The target is the bacterial large ribosomal subunit protein bL17.

Target sequence: MRHRHGYRKLGRTSSHRAALLKNLSIALIENGKIETTVSKAKELRSYVEKLITTARTGEAEAHRSVFAALQSKEATKKLLNEVAPQYKDRKGGYTRITRTRIRRGDATTMAFIEFV

Starting antibody Fv, numbered sequentially along each chain: VH: QVQLVESGGGVVRPGRSLRLSCAASGFTFSDYGMNWVRQAPGKGLEWVALIGYGLSFRYYRDSVKGRFTISRDDSKNTLYLQMNSLRTEDTAVYYCARAVQLHVGETYIYYAMDVWGLGTTVTVSS VL: DIVMTQSPLSLSVTPGEPASISCRSSQSLVDLDGYNQLDWYLQKPGHSPQLLIYLVSNRFSGVPDRFSGSGSGTEYTLKISRVEAEDVGVYYCMQSFYRPYTFGQGTKLEIK

This is the structural model for those sequences.
């Protein structure tokens, strides 16, 4: 049986979870691929693909919404002007998760998440 | 064991081109971002360019933007720097450097240059 | 561009004695999550640079514990508690807060 407290308490609070997803998103947007835990990669996929769906519209409200999430001028510009336009003709499926290794110490499964 | 070896340096006149290569071994090259860093004779280090994963993930210092192109061929485990319209101020030893992803606490991802090549010398003079 | 200023530019130390190198940035390197985006590199004579410390105070793998880093905002320090002959070289601080990433001008450490 999986512990319910594990899922909620891994993120601790909504503020902590927001900081995690922000930092992971910035790293992904700036590098194109990052390694993290499988659990975090799955959360990141949902989060960043919503940002891409918002950003590919090209609307002024999209800029404000993406910047509010990322709090980074450079990452916001990169997403809006370079990453999201690649997906203007499709909705969803912008990322791929590939398992990599078992992390030493706690045996956590690691994965890459990358734009495709 | 982990190794980076640059090549392709030489002596050229201003306005000419060179292509630098950086051969990687002992690690999965496609798992890492890569940097070029240069060092002019008797001077300090200067970051030049960074490549992540894909054409959209290339970054340059302003003084080389439009003249230099960083690229990679993951099937050959090789990083490249195409240097066009070379200037005398581009004279330097050029290093390639691997960007390692470092996790700090639960929420933070940081990058640093953990493995550096031996360097290749580029001299631009008339 | 963020200017990184090191002091001193040259340092001569008796083996076994401490050494301290300062690095100042032209603007704060603290991000919104409170991390100071400053690293230290060593270039030994005739060698390429090597990573010593990342994010101010984290020793990279294989770096002896006689090396320590501290600081925040715009002021940072690298300390060597007991200098050894193998510590000779040029020390660079580097900021990765904003591209282009920039290095200090270097501090040459020599043995007396």
């Amino acid at each position: 049986m999986r512990h319910r407290h594990g899922y909620r308490k891994l993120g601790r609070t909504s503020s902590h979870r927001a900081a995690l997803l922000k930092n992971l998103s910035i790293a992904l947007i700036e590098n194109g691929k990052i390694e993290t835990t499988v659990s975090k990669a799955k959360e990141l996929r949902s989060y960043v693909e919503k940002l891409i769906t918002t950003a590919r519209t090209g609307e002024a409200e999209a800029h404000r919404s993406v910047f509010a999430a990322l709090q980074s001028k450079e990452a916001t510009k990169k997403l809006l002007n370079e990453v999201a336009p690649q997906y203007k003709d499709r909705k969803g499926g912008y990322t791929r998760i590939t398992r990599t290794r078992i992390r030493r110490g706690d045996a956590t499964t690691m994965a890459f998440i990358e734009f495709v | 064991q982990v190794q980076l070896v640059e090549s392709g340096g030489g002596v050229v006149r201003p306005g000419r081109s060179l292509r630098l290569s950086c051969a990687a071994s002992g690690f999965t090259f496609s798992d890492y971002g890569m940097n070029w860093v240069r060092q002019a004779p008797g001077k300090g280090l200067e970051w030049v360019a960074l490549i992540g994963y894909g054409l959209s993930f290339r970054y340059y210092r302003d003084s080389v933007k439009g003249r230099f192109t960083i690229s990679r061929d993951d099937s050959k485990n090789t990083l490249y720097l195409q240097m066009n319209s070379l200037r005398t101020e581009d004279t330097a030893v050029y290093y390639c450097a691997r960007a390692v992803q470092l996790h700090v606490g639960e929420t933070y991802i940081y990058y640093a240059m953990d493995v550096w090549g031996l360097g290749t010398t580029v001299t631009v003079s008339s | 561009d963020i200017v990184m200023t090191q002091s001193p530019l040259s340092l001569s130390v008796t083996p076994g004695e401490p050494a301290s190198i300062s690095c100042r940035s032209s603007q704060s390197l603290v991000d919104l999550d409170g991390y100071n985006q400053l690293d230290w590199y060593l270039q030994k004579p005739g060698h390429s640079p090597q990573l010593l410390i990342y994010l101010v105070s984290n020793r990279f793998s294989g770096v002896p514990d006689r090396f320590s880093g501290s600081g925040s905002g715009t002021e940072y320090t690298l300390k060597i508690s007991r200098v050894e002959a193998e510590d000779v070289g040029v020390y660079y601080c580097m900021q990765s807060f904003y591209r282009p990433y920039t290095f200090g001008q270097g501090t040459k450490l020599e043995i007396k």

Every structure and every verdict on binding here comes from a computed prediction, not a measurement.

## Heavy-chain Y59I and Y111M

Which better describes the mutant with heavy-chain Y59I and Y111M: a stronger binder than the starting design, or a weaker one?

Prediction: A weaker one. Heavy-chain Y59, in CDR-H2, hydrogen-bonds to the backbone of target E30 and rests against target E30 and K78, while Y111, in CDR-H3, lies against target N31. Neither replacement has a ring or a hydroxyl, but the mutant cannot be placed reliably on the target, and the two effects cannot be separated. The starting design remains the template, meaning the best design so far, from which the next mutant is made.

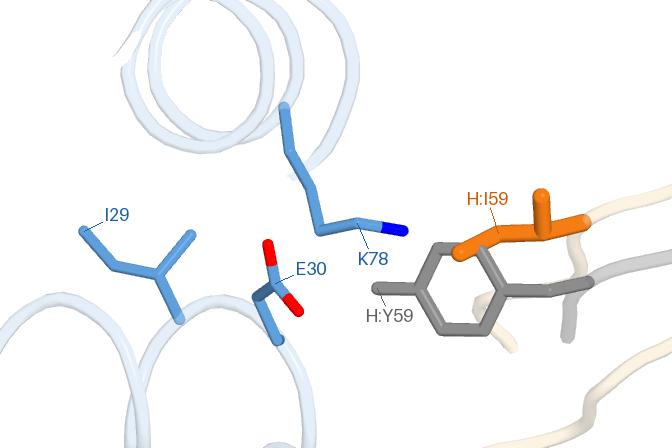
Heavy-chain Y59I beside target I29, E30 and K78, with the old side chain in gray, the new one in orange and target residues in blue. Throughout, dashed lines are the polar contacts of just the one model drawn; the description keeps to bonds found in a majority of the models.

## Light-chain L32S

If light-chain L32S were the only difference from the template, would binding remain the same?

Prediction: No, it would increase greatly. The CDR-L1 leucine touches target Q71. Serine keeps that contact and adds a hydrogen bond to target K22, suggesting that a small polar group suits this polar spot. Elsewhere, a backbone hydrogen bond to target N23 shifts from heavy-chain T107 to I109. L32S joins the template.

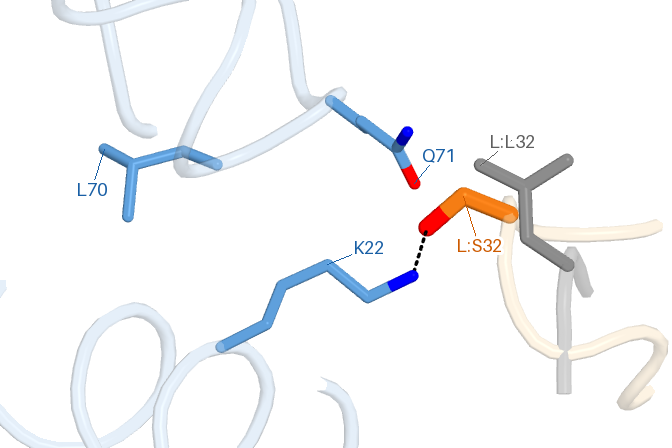
Light-chain L32S with target K22, L70 and Q71.

## Heavy-chain E106N

Would the heavy-chain E106N mutant bind better or worse than the template?

Prediction: Far worse. In CDR-H3, E106 lies against target H16, and its backbone hydrogen-bonds to target K40. Asparagine is shorter and uncharged, so reach or charge may matter, but there is no trustworthy model of this complex to show which. The template keeps E106.

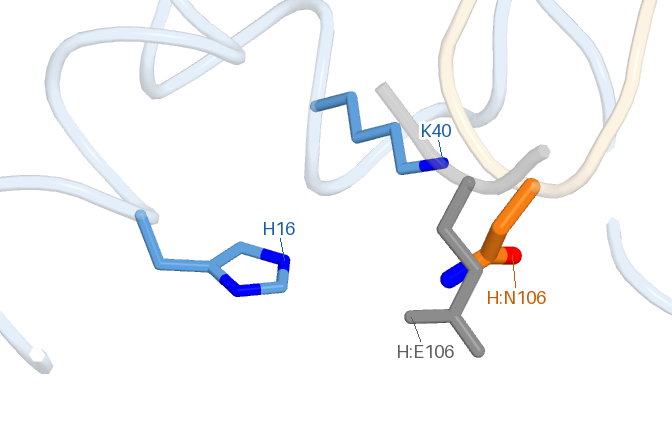
Heavy-chain E106N with target H16 and K40.

## Heavy-chain F57L

In what direction, if any, would heavy-chain F57L move binding?

Prediction: Sharply downward. The CDR-H2 phenylalanine nestles among target E30, N31, G32, K78, V83 and F115. Leucine is also hydrophobic but probably cannot cover a patch this broad, although the mutant's position is too uncertain to assign contacts. F57 stays.

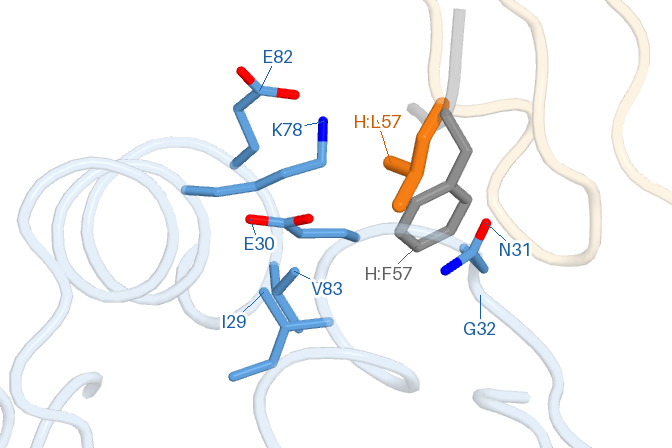
Heavy-chain F57L with target I29, E30, N31, G32, K78, E82 and V83.

## Light-chain R99K

Is the light-chain R99K mutant better described as a stronger binder than the template, or a weaker one?

Prediction: A stronger binder. The CDR-L3 arginine forms a salt bridge with target E30. Lysine preserves it and also engages target E74 through a salt bridge and a backbone hydrogen bond. Since the charge is unchanged, the gain may come from how lysine fits between the acidic side chains. R99K is carried forward.

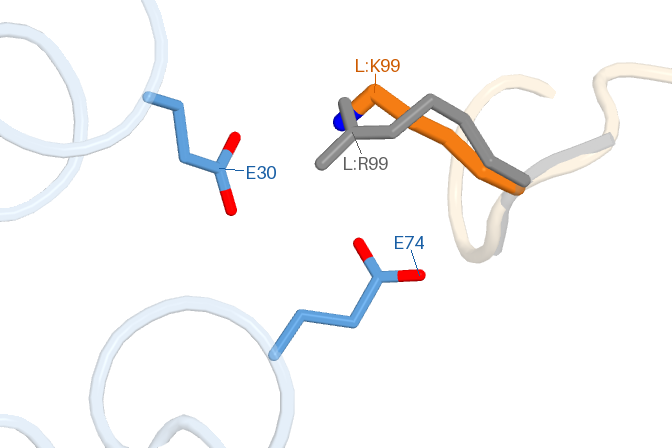
Light-chain R99K with target E30 and E74.

## Light-chain D33S

With light-chain D33S as the only change to the template, would binding stay the same?

Prediction: No, it would increase. This CDR-L1 position trades a salt bridge with target K22 for hydrogen bonds to target K22 and N23. The backbone of light-chain S32 also bonds to target K22, and the backbone bond to target N23 returns from heavy-chain I109 to T107. A small neutral residue may let the loop settle against the helix well enough to outweigh the lost charge pair. D33S enters the template.

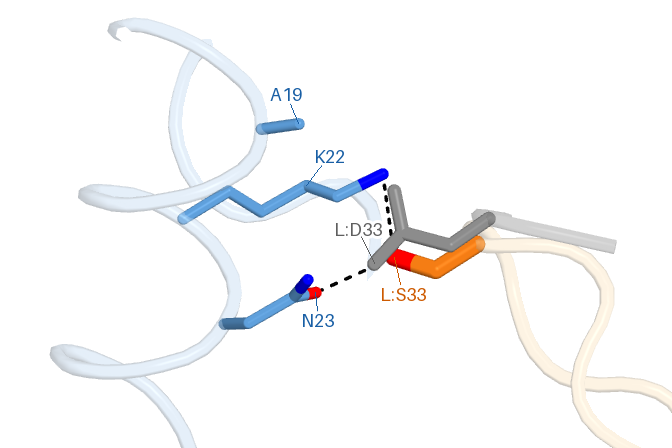
Light-chain D33S with target A19, K22 and N23.

## Heavy-chain Y108T

Would heavy-chain Y108T make the antibody bind better or worse than the template?

Prediction: Worse. The CDR-H3 tyrosine leans on target N23, which threonine hardly reaches. Light-chain S32 also loses its backbone bond to target K22 and its contact with target Q71, and light-chain S33 lets go of target K22. The ring may therefore help hold CDR-L1 in place. Y108 is retained.

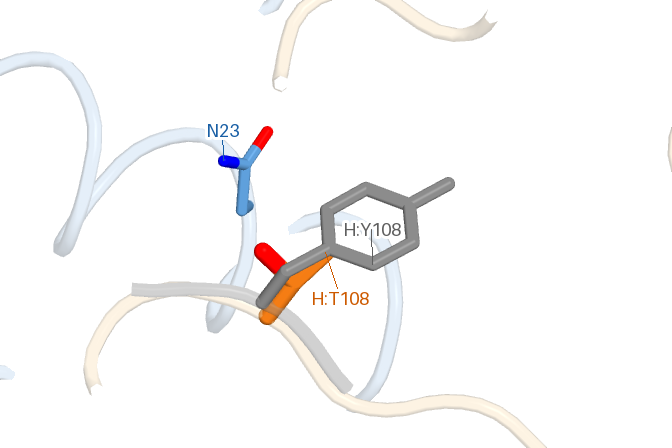
Heavy-chain Y108T with target N23.

## Heavy-chain H103W and light-chain F97R

Which way, if at all, would heavy-chain H103W and light-chain F97R together move binding?

Prediction: Upward. In CDR-H3, histidine only grazes target E35, whereas the larger tryptophan lies across target L20, L24 and T36, a largely hydrophobic patch. In CDR-L3, phenylalanine has no lasting contact with the target, whereas arginine forms a salt bridge with target E74. Either substitution or both could account for the gain, as neither is tried alone. Both join the template.

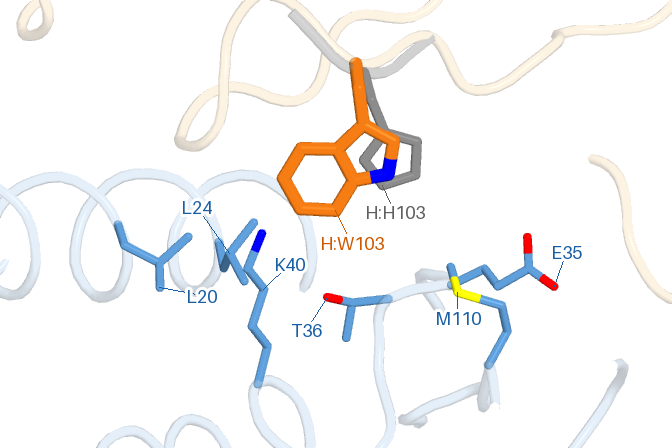
Heavy-chain H103W with target L20, L24, E35, T36, K40 and M110.

## Heavy-chain T107G

Which fits the heavy-chain T107G mutant: a stronger binder than the template, or a weaker one?

Prediction: A weaker one. The CDR-H3 threonine sits against target H16 and L20, and its backbone hydrogen-bonds to target N23. Glycine keeps only the backbone bond. The lost packing is the likely cost, perhaps along with a more flexible loop. T107 stays.

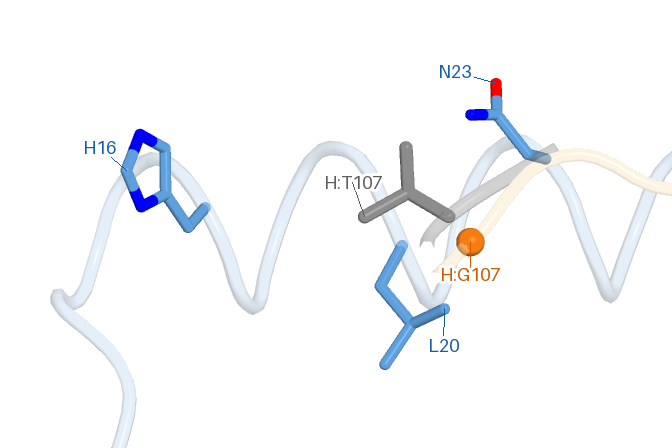
Heavy-chain T107G with target H16, L20 and N23.

## Heavy-chain S30G

If the mutant differed from the template only by heavy-chain S30G, would binding remain the same?

Prediction: Yes, about the same. This CDR-H1 residue hydrogen-bonds to target K33 through its backbone, and glycine does likewise, so the serine hydroxyl appears dispensable. The template is unchanged.

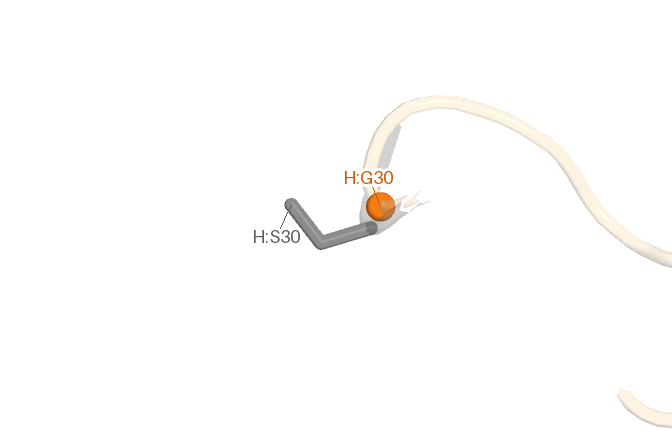
Heavy-chain S30G, with no target residue near enough to be drawn.

## Heavy-chain S30D

Would the heavy-chain S30D mutant bind better or worse than the template?

Prediction: Neither; about the same. Aspartate keeps the backbone hydrogen bond to target K33 but forms no salt bridge with that lysine. As with glycine, the side chain seems to matter little. The template keeps S30.

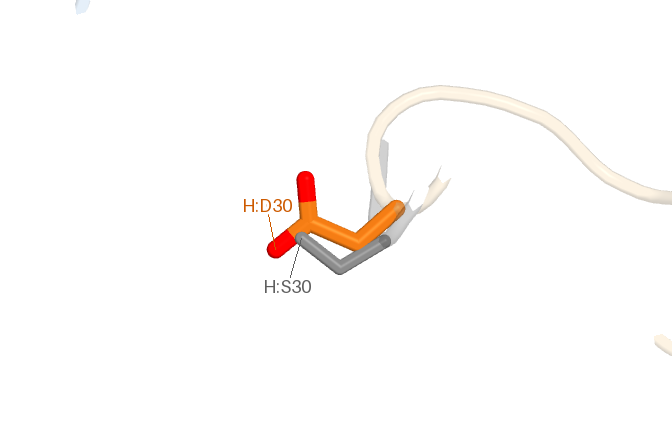
Heavy-chain S30D, with no target residue close enough to show.

## Heavy-chain I109V

In what direction, if any, would heavy-chain I109V shift binding?

Prediction: No direction; it roughly stays put. The CDR-H3 isoleucine touches target L24, A27 and I34, while the shorter valine keeps only L24. Heavy-chain E106 also loses its backbone bond to target K40. The contacts do not explain why these losses cost so little. I109 remains in the template.

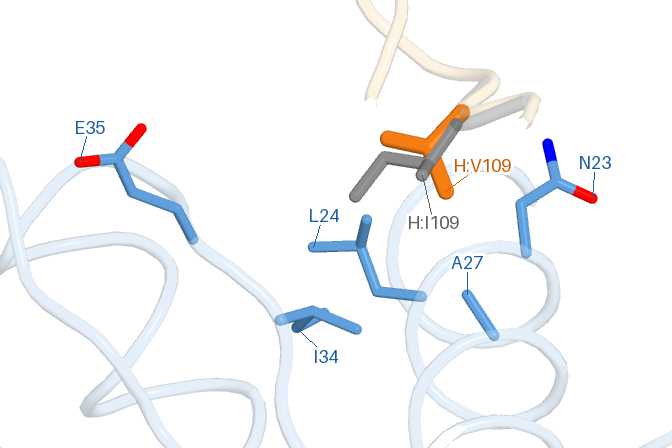
Heavy-chain I109V with target N23, L24, A27, I34 and E35.

## Heavy-chain F57L and T107K

Is the mutant with heavy-chain F57L and T107K a stronger binder than the template, or a weaker one?

Prediction: A weaker one. Heavy-chain F57 now spans target I29, E30, N31, G32, K78, V83 and F115, of which leucine reaches only N31 and K78. Lysine at heavy-chain 107 keeps the contact with target L20 and the backbone bond to target N23, but loses target H16. Heavy-chain S56 also gives up a hydrogen bond to target Q86.

The reduced coverage fits the earlier F57L result. That drop is larger, but it comes from a different template, so T107K cannot be credited with softening it. Neither substitution is kept.

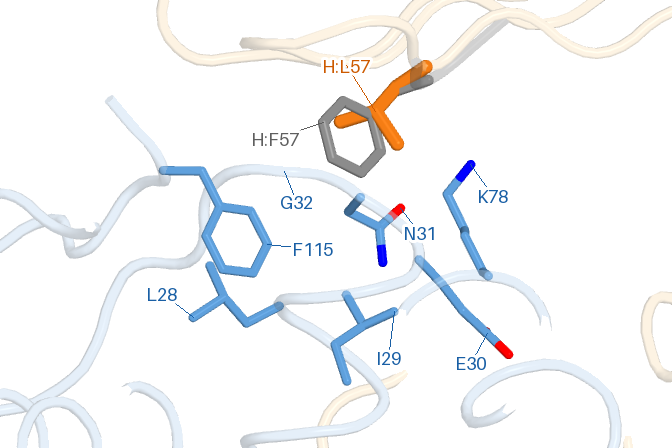
Heavy-chain F57L with target L28, I29, E30, N31, G32, K78 and F115.

## Heavy-chain Q101N

If heavy-chain Q101N were the sole change to the template, would binding hold steady?

Prediction: No, it would decrease greatly. The CDR-H3 glutamine lies along target E35 and hydrogen-bonds to its backbone, in a strand. Asparagine has the same amide on a side chain one carbon shorter and scarcely meets that residue, so reach seems essential. Heavy-chain Y53 also loses contact with target G32, and heavy-chain I109 with target A27. Q101 stays.

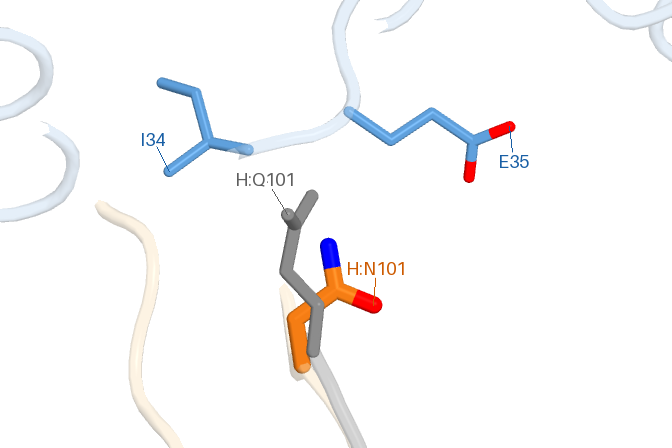
Heavy-chain Q101N with target I34 and E35.

## The best design and what the target favors

The best design carries light-chain L32S, D33S, F97R and R99K with heavy-chain H103W. It is predicted to bind far better than the start, and its interface is modelled with confidence.

Final sequence: VH: QVQLVESGGGVVRPGRSLRLSCAASGFTFSDYGMNWVRQAPGKGLEWVALIGYGLSFRYYRDSVKGRFTISRDDSKNTLYLQMNSLRTEDTAVYYCARAVQLWVGETYIYYAMDVWGLGTTVTVSS VL: DIVMTQSPLSLSVTPGEPASISCRSSQSLVDSSGYNQLDWYLQKPGHSPQLLIYLVSNRFSGVPDRFSGSGSGTEYTLKISRVEAEDVGVYYCMQSRYKPYTFGQGTKLEIK

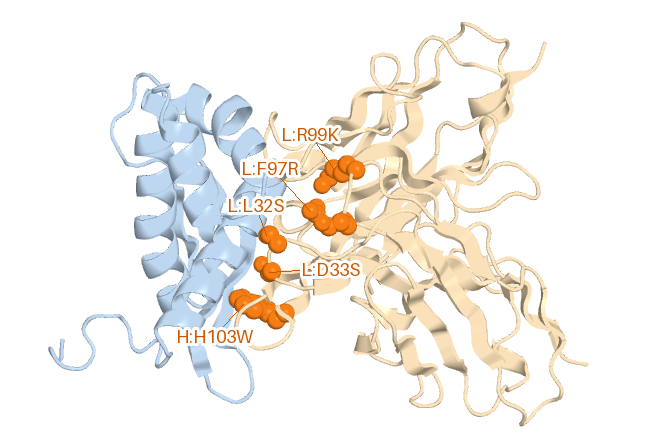
The whole final complex, with the target in pale blue, the binder in pale orange and the side chains that differ from the start as orange spheres.

On the heavy chain, the predictions favor a broad aromatic ring at 57 and a glutamine at 101, long enough to reach the backbone of target E35. They also favor glutamate at 106, threonine at 107 and tyrosine at 108, along the helix bearing target H16, L20 and N23. Heavy-chain Y59, Y111 and W103 are supported only by paired substitutions.

On the light chain, the predictions favor small polar serines at 32 and 33, facing target K22 and N23, and positive charge in CDR-L3 near target E74. Lysine is preferred to arginine at light-chain 99, although in the final model the salt bridge to target E74 belongs to light-chain R97, which is never tried alone.

Heavy-chain 30 tolerates glycine or aspartate, and heavy-chain 109 tolerates valine, with no predicted gain. What the predictions warn against is trimming the side chains at heavy-chain 57, 101, 106, 107 and 108, even by substitutions as conservative as F57L or Q101N.